The binder covers a patch made mostly of helix, with a short loop close by. The patch is rich in charge: acidic and basic side chains sit near one another, with a few greasy and small residues between them. The target is a maleylpyruvate isomerase N-terminal domain-containing protein from Actinomycetes, and the binder is an antibody Fv, a heavy-chain and a light-chain variable domain. Every structure and outcome below is a model's computed opinion of the interface, not something measured at the bench.

Target sequence: MMIFGPAIDTRPLFPRERRALLDLLGSLDPRDWARPTVCPGWNVHDVVGHVLNDYLRRLSGSRDGHGGAIFVGDETLPAYLARTNEEFVRAIRQCSPQVMIELLAHLGPKLDAL

Starting design, heavy chain then light chain: VH: DVQLQESGPSLVKPSQTLSLTCSVTGDSIIVFFWSWIRKFPGNRLEYMGFVSLSGITAYNPSLKSRISITRDTSKNQYYLDLNSVTTEDTATYYCANLHQFYWGQGTLVTVSA VL: DIVLTQSPATLSVTPGNSVSLSCRASQSVGHKLHWYQQKSHESPRLLIKYADYLESGIPSRFSGSGSGTDFTLSINSVETEDFGMYFCQQLYTDLATFGGGTKLEIK

Here is the predicted structure of the unmutated complex.
Amino acid sequence: MMIFGPAIDTRPLFPRERRALLDLLGSLDPRDWARPTVCPGWNVHDVVGHVLNDYLRRLSGSRDGHGGAIFVGDETLPAYLARTNEEFVRAIRQCSPQVMIELLAHLGPKLDAL
Amino acid sequence: DVQLQESGPSLVKPSQTLSLTCSVTGDSIIVFFWSWIRKFPGNRLEYMGFVSLSGITAYNPSLKSRISITRDTSKNQYYLDLNSVTTEDTATYYCANLHQFYWGQGTLVTVSA
Amino acid sequence: DIVLTQSPATLSVTPGNSVSLSCRASQSVGHKLHWYQQKSHESPRLLIKYADYLESGIPSRFSGSGSGTDFTLSINSVETEDFGMYFCQQLYTDLATFGGGTKLEIK
């Protein structure tokens, strides 16, 4: 949901935690990527795609100053985020797990430099 | 594509340490469990252990007191050290990634006086 | 420690005939079982991954089946280049193990 959701720890990610995530992702087999998660409607592939979207948004917005998707209608911030997150997750379903892992590993150090 | 190449001595004396290097070249492959496997005379394969990208290691219990697998990410190299070798350690040694199915060519190491 | 038992140890076949190679695990490995071919002086060549996924570039006469503890590699219409050693390998736990191998030889 939003960064203000209940009980969400917003501590910054460290390169150590990313390396552990990448180790985990590198150990998954094709059946693991299709498993459902606690996020309704999102399997493991979708959750990883969502993490990749976060990387892309932070680099594009915070580093490059590029404007994100626009708000539609009178949409609230939570509704905007829910819509744009779902749009990205659906779009990235055509991307293989291997490519998503490579992008996370490539982009991760660039996030650290922010 | 990724290529793995083993290097090191082909002859080691008993009681010494066998030290091998795996050099990794190619486009990418940033998340790995880098493994060492050996094939004995008679075609038996033995998994020796791995080092992960995060630096976690795990070793075959039969080798645990003798084996060390390390990495140098700046050189794209991974290393095997096997201490106190005997003639029973004579084998072809492979570096490999068993999650993405990359194998080196293998290097024969003979342990002999 | 997960033991993989391959049978038979040696399988003699006339080219053109079909064969099946067995791999039995001492405990369930789900679908995390892979098949390799290894010829003399070569690295293992991946044939089948995750029990039944044919590796790219491997002829369709190769197929895999099974899950849990019992796995089969099938070769339809064996060709002369198919002779050699065949290994199963699991990576269900952190430490892989290999089967003892089946030698496929000309009858």

Residues are numbered sequentially along each chain. At the start, heavy-chain Ser52, Leu53 and Ser54 gather around the target's Asp23, while light-chain Lys32 and Asp52 pair with the target's Asp32 and Arg31. Each step below edits the best design so far, called the reference.

## Step 1: heavy-chain S54T

Q: Heavy-chain Ser54, in CDR-H2, packs against the target's Arg19 and hydrogen-bonds to Asp23 through both backbone and side chain. What happens when S54T adds a methyl group but keeps the hydroxyl?

A: The edit is predicted to diminish binding, so the starting design remains the reference. The model finds no trustworthy placement for Thr54, and the contacts don't explain why so small a change costs anything.

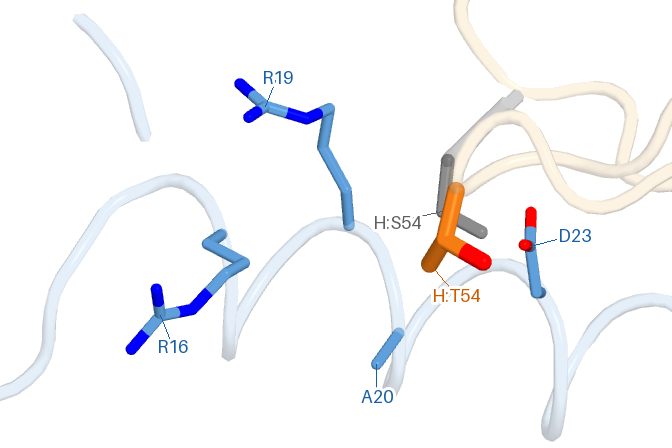
Heavy-chain S54T laid onto the earlier design's pose, with the old side chain in gray, the new one in orange and the target's Arg16, Arg19, Ala20 and Asp23 in blue. In every panel, a dashed line is a polar contact in that particular model; the text goes by what most predictions agree on, which may be fewer bonds.

## Step 2: light-chain K32H + Y50E + Y53E

Q: Light-chain Lys32, in CDR-L1, packs on the target's Asp29 and forms a salt bridge with Asp32. In CDR-L2, Tyr50 lies against Asp29 and Pro30, and Tyr53 against Pro30. How does the interface take K32H + Y50E + Y53E together?

A: Binding is predicted to diminish, and the reference stays. None of the three new side chains settles into a reliable position. Charge is a plausible reason: the set gives up a lysine and adds two acids near the target's own Asp29 and Asp32. The step cannot say which edit matters most.

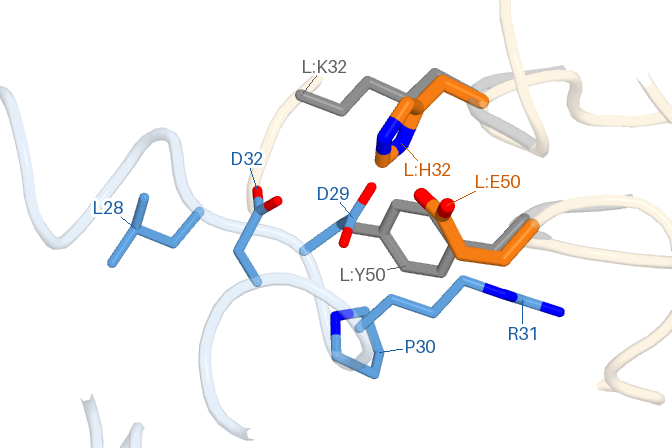
Light-chain K32H and Y50E laid onto the earlier design's pose, with the target's Leu28, Asp29, Pro30, Arg31 and Asp32.

## Step 3: heavy-chain S52N + light-chain Y50E + light-chain D52P

Q: Heavy-chain Ser52 hydrogen-bonds to the target's Asp23. Light-chain Tyr50 packs on Asp29 and Pro30, and light-chain Asp52 forms a salt bridge with Arg31. Can S52N + Y50E + D52P replace all that?

A: This combination, too, is predicted to diminish binding, and the reference is unchanged. The model is unsure where any of the new residues go. One likely factor is that proline has no charge with which to answer the target's Arg31, though the three edits cannot be separated.

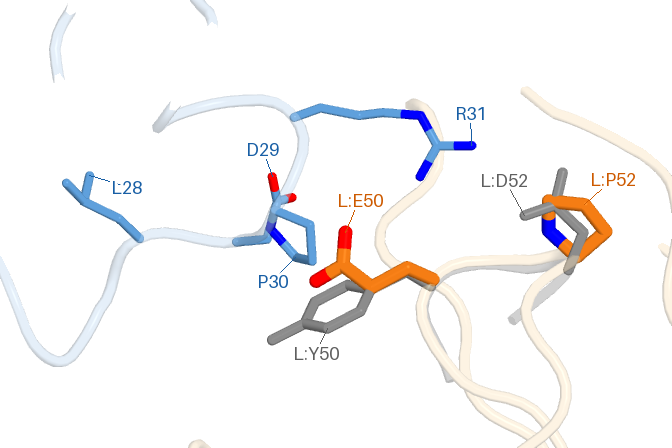
Light-chain Y50E and D52P laid onto the earlier design's pose, with the target's Leu28, Asp29, Pro30 and Arg31.

## Step 4: light-chain G30E

Q: Light-chain Gly30, in CDR-L1, has no side chain and no lasting contact with the target. What does G30E do there?

A: The edit is predicted to boost binding, and the design carrying Glu30 becomes the reference. Glu30 forms a salt bridge with the target's Arg35. Attraction between opposite charges, where there was no contact before, is the probable reason.

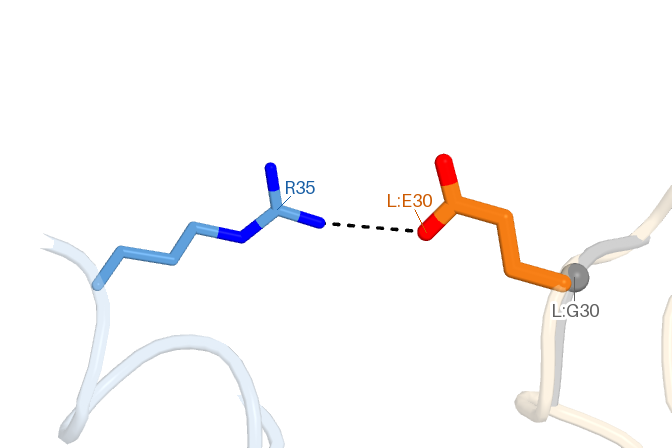
Light-chain G30E, with the target's Arg35.

## Step 5: heavy-chain S54T

Q: With light-chain Glu30 in place, the edit from Step 1 returns. Heavy-chain Ser54 still packs on the target's Arg19 and hydrogen-bonds to Asp23 through backbone and side chain. Does S54T fare differently now?

A: It is predicted to diminish binding sharply, so the reference keeps Ser54. Once more Thr54 has no dependable placement, and the contacts offer no clear cause.

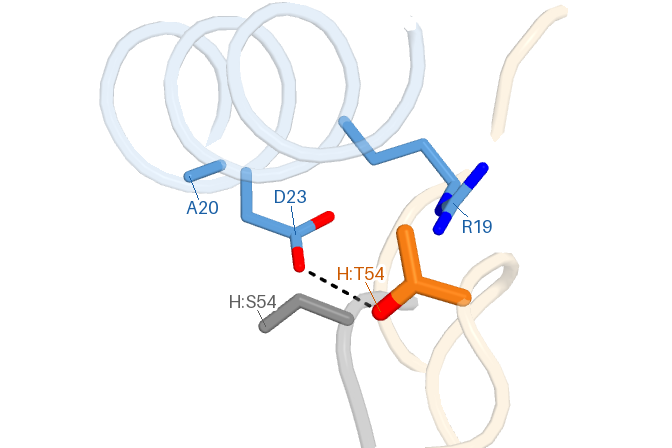
Heavy-chain S54T in the design carrying light-chain Glu30, with the target's Arg19, Ala20 and Asp23.

## Step 6: heavy-chain S54T + I56S + H99R

Q: Now S54T comes with two companions. Ser54 has the contacts just described, Ile56 in CDR-H2 has no steady partner on the target, and His99 in CDR-H3 packs on the target's Ser27. What does S54T + I56S + H99R do as a set?

A: The trio is predicted to boost binding and becomes the reference. The binder's pose shifts. Thr54 now packs on the target's Arg19, Leu22 and Asp23 and hydrogen-bonds to Asp23, as does Ser56, while Arg99 packs on Ser27. Heavy-chain Val31, Phe32 and Phe33 gain contacts with Glu102, Gln98 and Gly26. In exchange, heavy-chain Leu53 loses its backbone hydrogen bond to Asp23, and light-chain Lys32 its packing on Asp29. An extra hydroxyl near acidic Asp23 may help, but the credit belongs to the set.

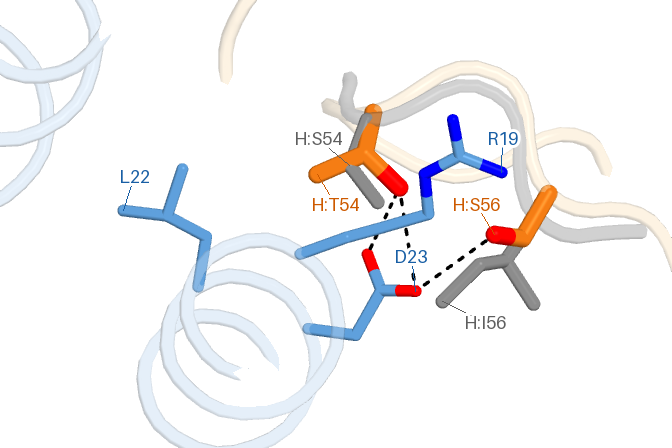
Heavy-chain S54T and I56S, with the old binder laid onto the new pose and the target's Arg19, Leu22 and Asp23 shown.

## Step 7: heavy-chain I30T

Q: In the shifted pose, heavy-chain Ile30, in CDR-H1, has no lasting contact with the target. Does I30T, which swaps a greasy side chain for a more polar one, matter at all?

A: It is predicted to boost binding, and Thr30 joins the reference. Thr30 makes no steady contact either, and light-chain His31 even loses a hydrogen bond to the target's Asp29. The contacts therefore don't account for the gain; a polar residue may simply suit a spot without a greasy partner.

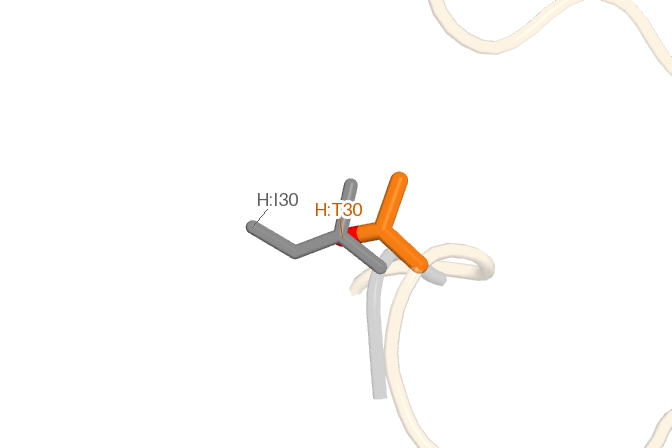
Heavy-chain I30T, with no target residue close enough to be drawn.

## Step 8: heavy-chain Q100K

Q: Heavy-chain Gln100, in CDR-H3, makes no steady contact with the target. Can Q100K find one by offering a positive charge?

A: The edit is predicted to leave binding about where it was, and the reference keeps Gln100. Lys100 only grazes the target's Gln98, while heavy-chain Phe32 gains packing on Gly26. Gln98 is uncharged, so the lysine probably has little to pull on.

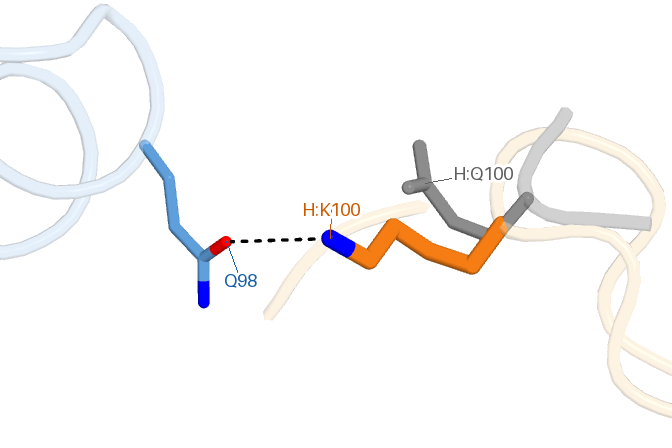
Heavy-chain Q100K, with the target's Gln98.

## Step 9: heavy-chain R99N

Q: Heavy-chain Arg99 packs on the target's Ser27 and its side chain hydrogen-bonds to that residue's backbone. Is the shorter, neutral side chain of R99N enough?

A: Binding is predicted to diminish, and Arg99 stays in the reference. Asn99 makes only slight contact with the target's Gly26 and Ser27. Heavy-chain Asp27 gains a hydrogen bond to Gln98, and light-chain Glu30 no longer sits close to the like-charged Asp32, yet neither change rescues the result. The smaller side chain probably gives up too much at Ser27.

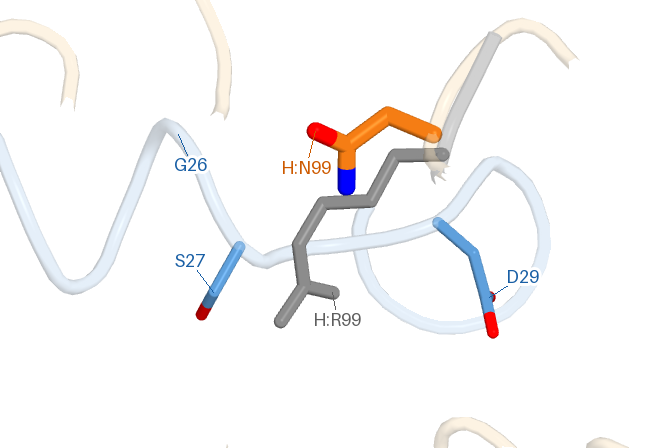
Heavy-chain R99N, with the target's Gly26, Ser27 and Asp29.

## Step 10: heavy-chain G55I + heavy-chain S56N + light-chain K32P

Q: Heavy-chain Gly55 lightly touches the target's Arg19, and heavy-chain Ser56 hydrogen-bonds to Arg19 and Asp23. Light-chain Lys32 packs on Asp29 and bridges to Asp29 and Asp32, despite the like charge of nearby Arg35. What follows from G55I + S56N + K32P?

A: The combination is predicted to diminish binding sharply, and the reference is kept. No new residue has a well-defined position. Losing the lysine's charge beside two acids is a likely part of the damage, but the shares of the three edits remain unknown.

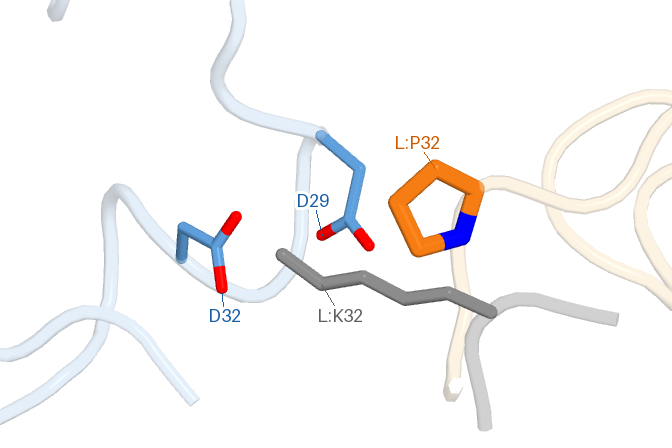
Light-chain K32P, with the target's Asp29 and Asp32.

## Step 11: light-chain K32R

Q: Light-chain Lys32 packs on the target's Asp29 and bridges to Asp29 and Asp32. K32R keeps the positive charge. Is charge all that counts here?

A: Apparently not: the edit is predicted to diminish binding, and Lys32 remains in the reference. Arg32 keeps both salt bridges but loses the packing on Asp29, which may be part of the cost. Light-chain His31 gains a hydrogen bond to Asp29 without making up for it.

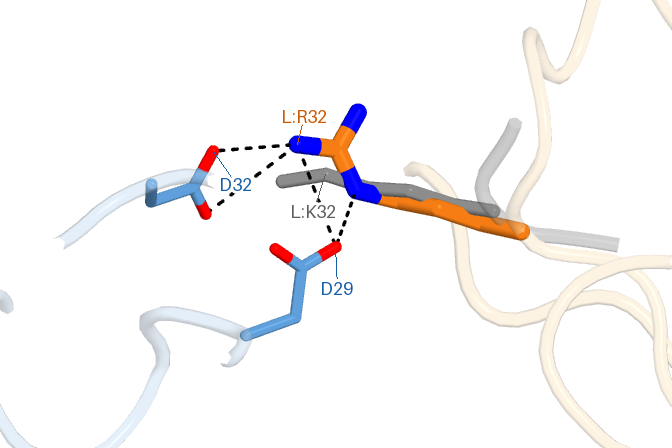
Light-chain K32R, with the target's Asp29 and Asp32.

## Step 12: heavy-chain R99I

Q: Heavy-chain Arg99 again packs on the target's Ser27 and hydrogen-bonds to its backbone. What if R99I keeps some bulk but drops the polar group?

A: The model expects weaker binding, and the reference holds on to Arg99. Ile99 still packs on Ser27, but the hydrogen bond is gone because isoleucine's side chain cannot form one. That loss is the likely reason, even though heavy-chain Asp27 again picks up a hydrogen bond to Gln98.

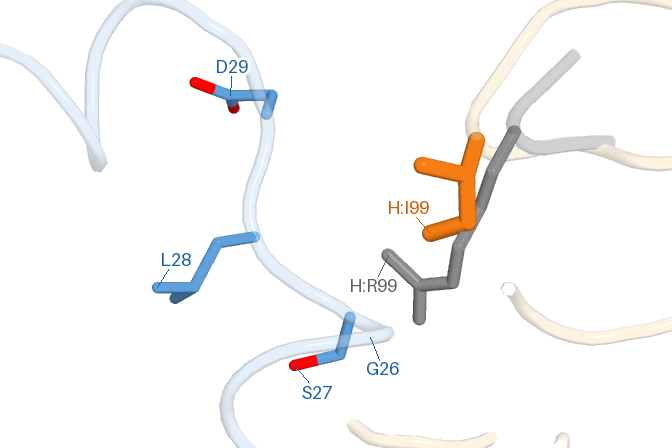
Heavy-chain R99I, with the target's Gly26, Ser27, Leu28 and Asp29.

## Step 13: heavy-chain L53F

Q: Heavy-chain Leu53, in CDR-H2, packs on the target's Leu22. Does the larger aromatic ring of L53F improve on it?

A: The edit is predicted to diminish binding, so Leu53 stays in the reference. Phe53 actually touches more, packing on Leu22, Asp23 and Ile101, while light-chain His31 loses a hydrogen bond to the target's Arg31. The contacts near the edit don't explain the drop.

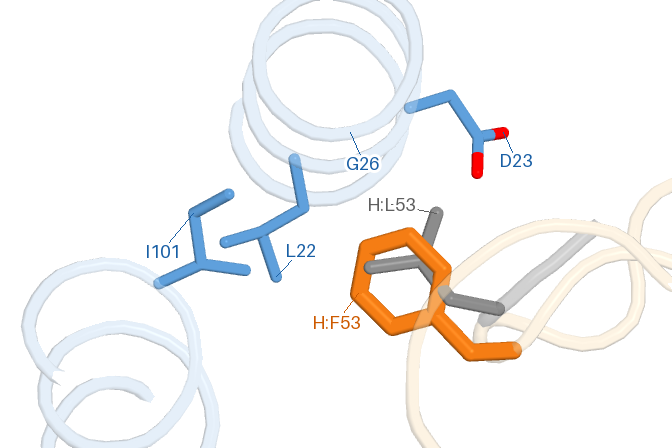
Heavy-chain L53F, with the target's Leu22, Asp23, Gly26 and Ile101.

## Step 14: heavy-chain F32Q

Q: Heavy-chain Phe32, in CDR-H1, packs on the target's Gln98. Can F32Q meet that glutamine with a polar group instead?

A: Predicted binding barely moves, and the reference keeps Phe32. Gln32 hydrogen-bonds to Gln98, so one kind of contact seems to stand in for the other.

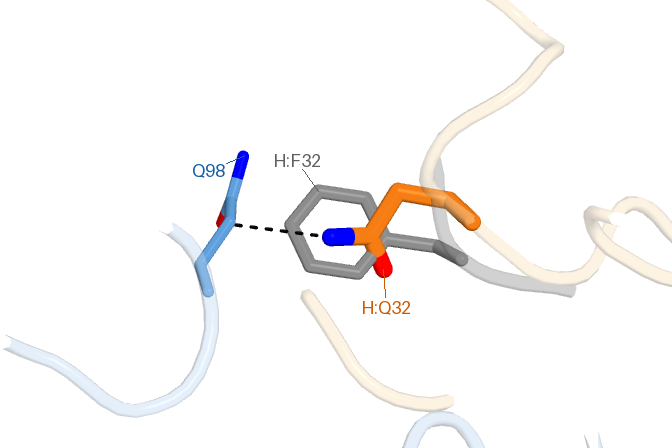
Heavy-chain F32Q, with the target's Gln98.

## Step 15: heavy-chain V31I + heavy-chain S56T + light-chain H31F

Q: Heavy-chain Val31 packs on the target's Gln98 and Glu102, and heavy-chain Ser56 hydrogen-bonds to Arg19 and Asp23. Light-chain His31 packs on Arg31 and hydrogen-bonds to it. How do the conservative changes V31I + S56T + H31F add up?

A: Together they are predicted to leave binding about the same, and the reference does not change. Ile31 and Thr56 keep their predecessors' contacts. Phe31 still packs on Arg31 but cannot hydrogen-bond through its side chain. Mostly preserved contacts fit a flat result.

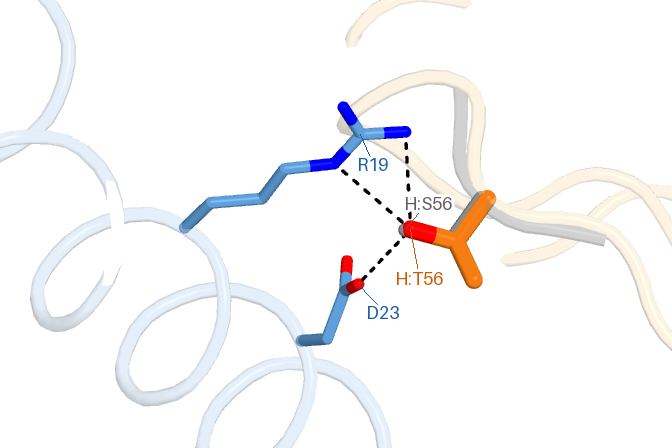
Heavy-chain S56T, with the target's Arg19 and Asp23.

## Step 16: heavy-chain V31T + light-chain L91Q + light-chain D94N

Q: Heavy-chain Val31 packs on the target's Gln98 and Glu102. Light-chain Leu91 and Asp94, both in CDR-L3, have no steady contact. What does V31T + L91Q + D94N bring?

A: The set is predicted to boost binding and becomes the reference. Thr31 keeps its packing on Glu102 but loses Gln98, Gln91 still touches nothing steadily, and Asn94 just brushes Ser27. These contacts don't explain the gain, and no single edit can claim it.

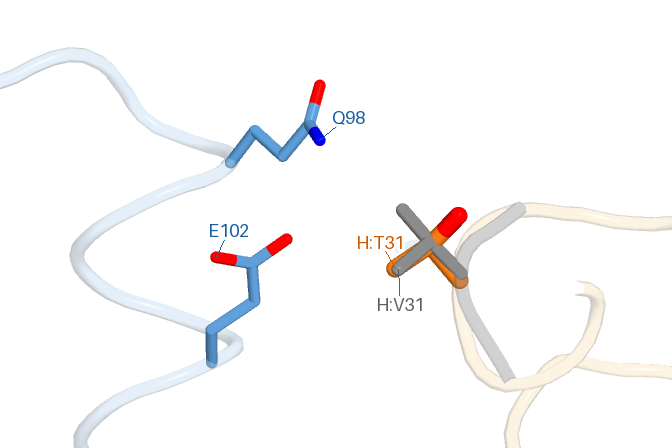
Heavy-chain V31T, with the target's Gln98 and Glu102.

## The best design

The design from Step 16 is the best overall, and its binding is predicted to be far stronger than the starting design's.

Final design, heavy chain then light chain: VH: DVQLQESGPSLVKPSQTLSLTCSVTGDSITTFFWSWIRKFPGNRLEYMGFVSLTGSTAYNPSLKSRISITRDTSKNQYYLDLNSVTTEDTATYYCANLRQFYWGQGTLVTVSA VL: DIVLTQSPATLSVTPGNSVSLSCRASQSVEHKLHWYQQKSHESPRLLIKYADYLESGIPSRFSGSGSGTDFTLSINSVETEDFGMYFCQQQYTNLATFGGGTKLEIK

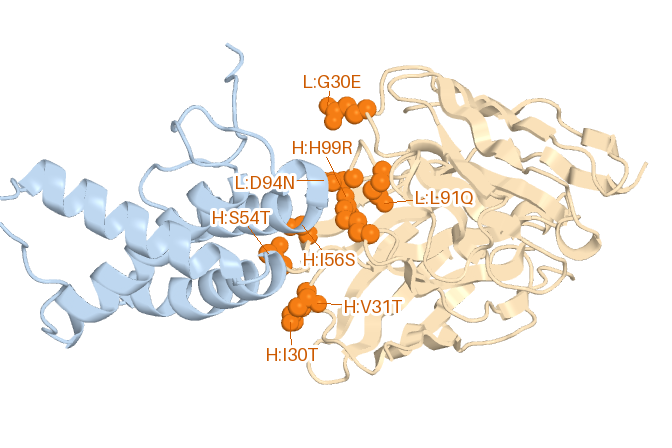
The whole final complex, with the target in pale blue, the binder in pale orange and the side chains that differ from the start as orange spheres.

## What this target wants from a binder

The predictions favor matching the patch's charges. Light-chain position 30 suits an acid that can reach the target's Arg35, the clearest single gain. Light-chain position 32 favors lysine beside Asp29 and Asp32; arginine does worse despite keeping the charge, and histidine and proline appear only in losing sets.

Around the target's Asp23, small hydroxyl side chains at heavy-chain positions 52, 54 and 56 fit well. Threonine at 54 carries a warning: it is predicted to help only alongside Ser56 and Arg99, and to hurt on its own. At heavy-chain position 99, arginine is favored for both packing and hydrogen bonding at Ser27, and asparagine and isoleucine each fall short. Leucine is preferred over phenylalanine at heavy-chain position 53, so more contact is not automatically better.

Heavy-chain position 32 accepts either an aromatic or a polar partner for Gln98. Threonine is favored at heavy-chain position 30, though the reason is unclear, and its benefit at 31 is not separated from that of its companions. The predictions advise against glutamate at light-chain position 50, near Asp29, with the caution that it was only ever tried in combination.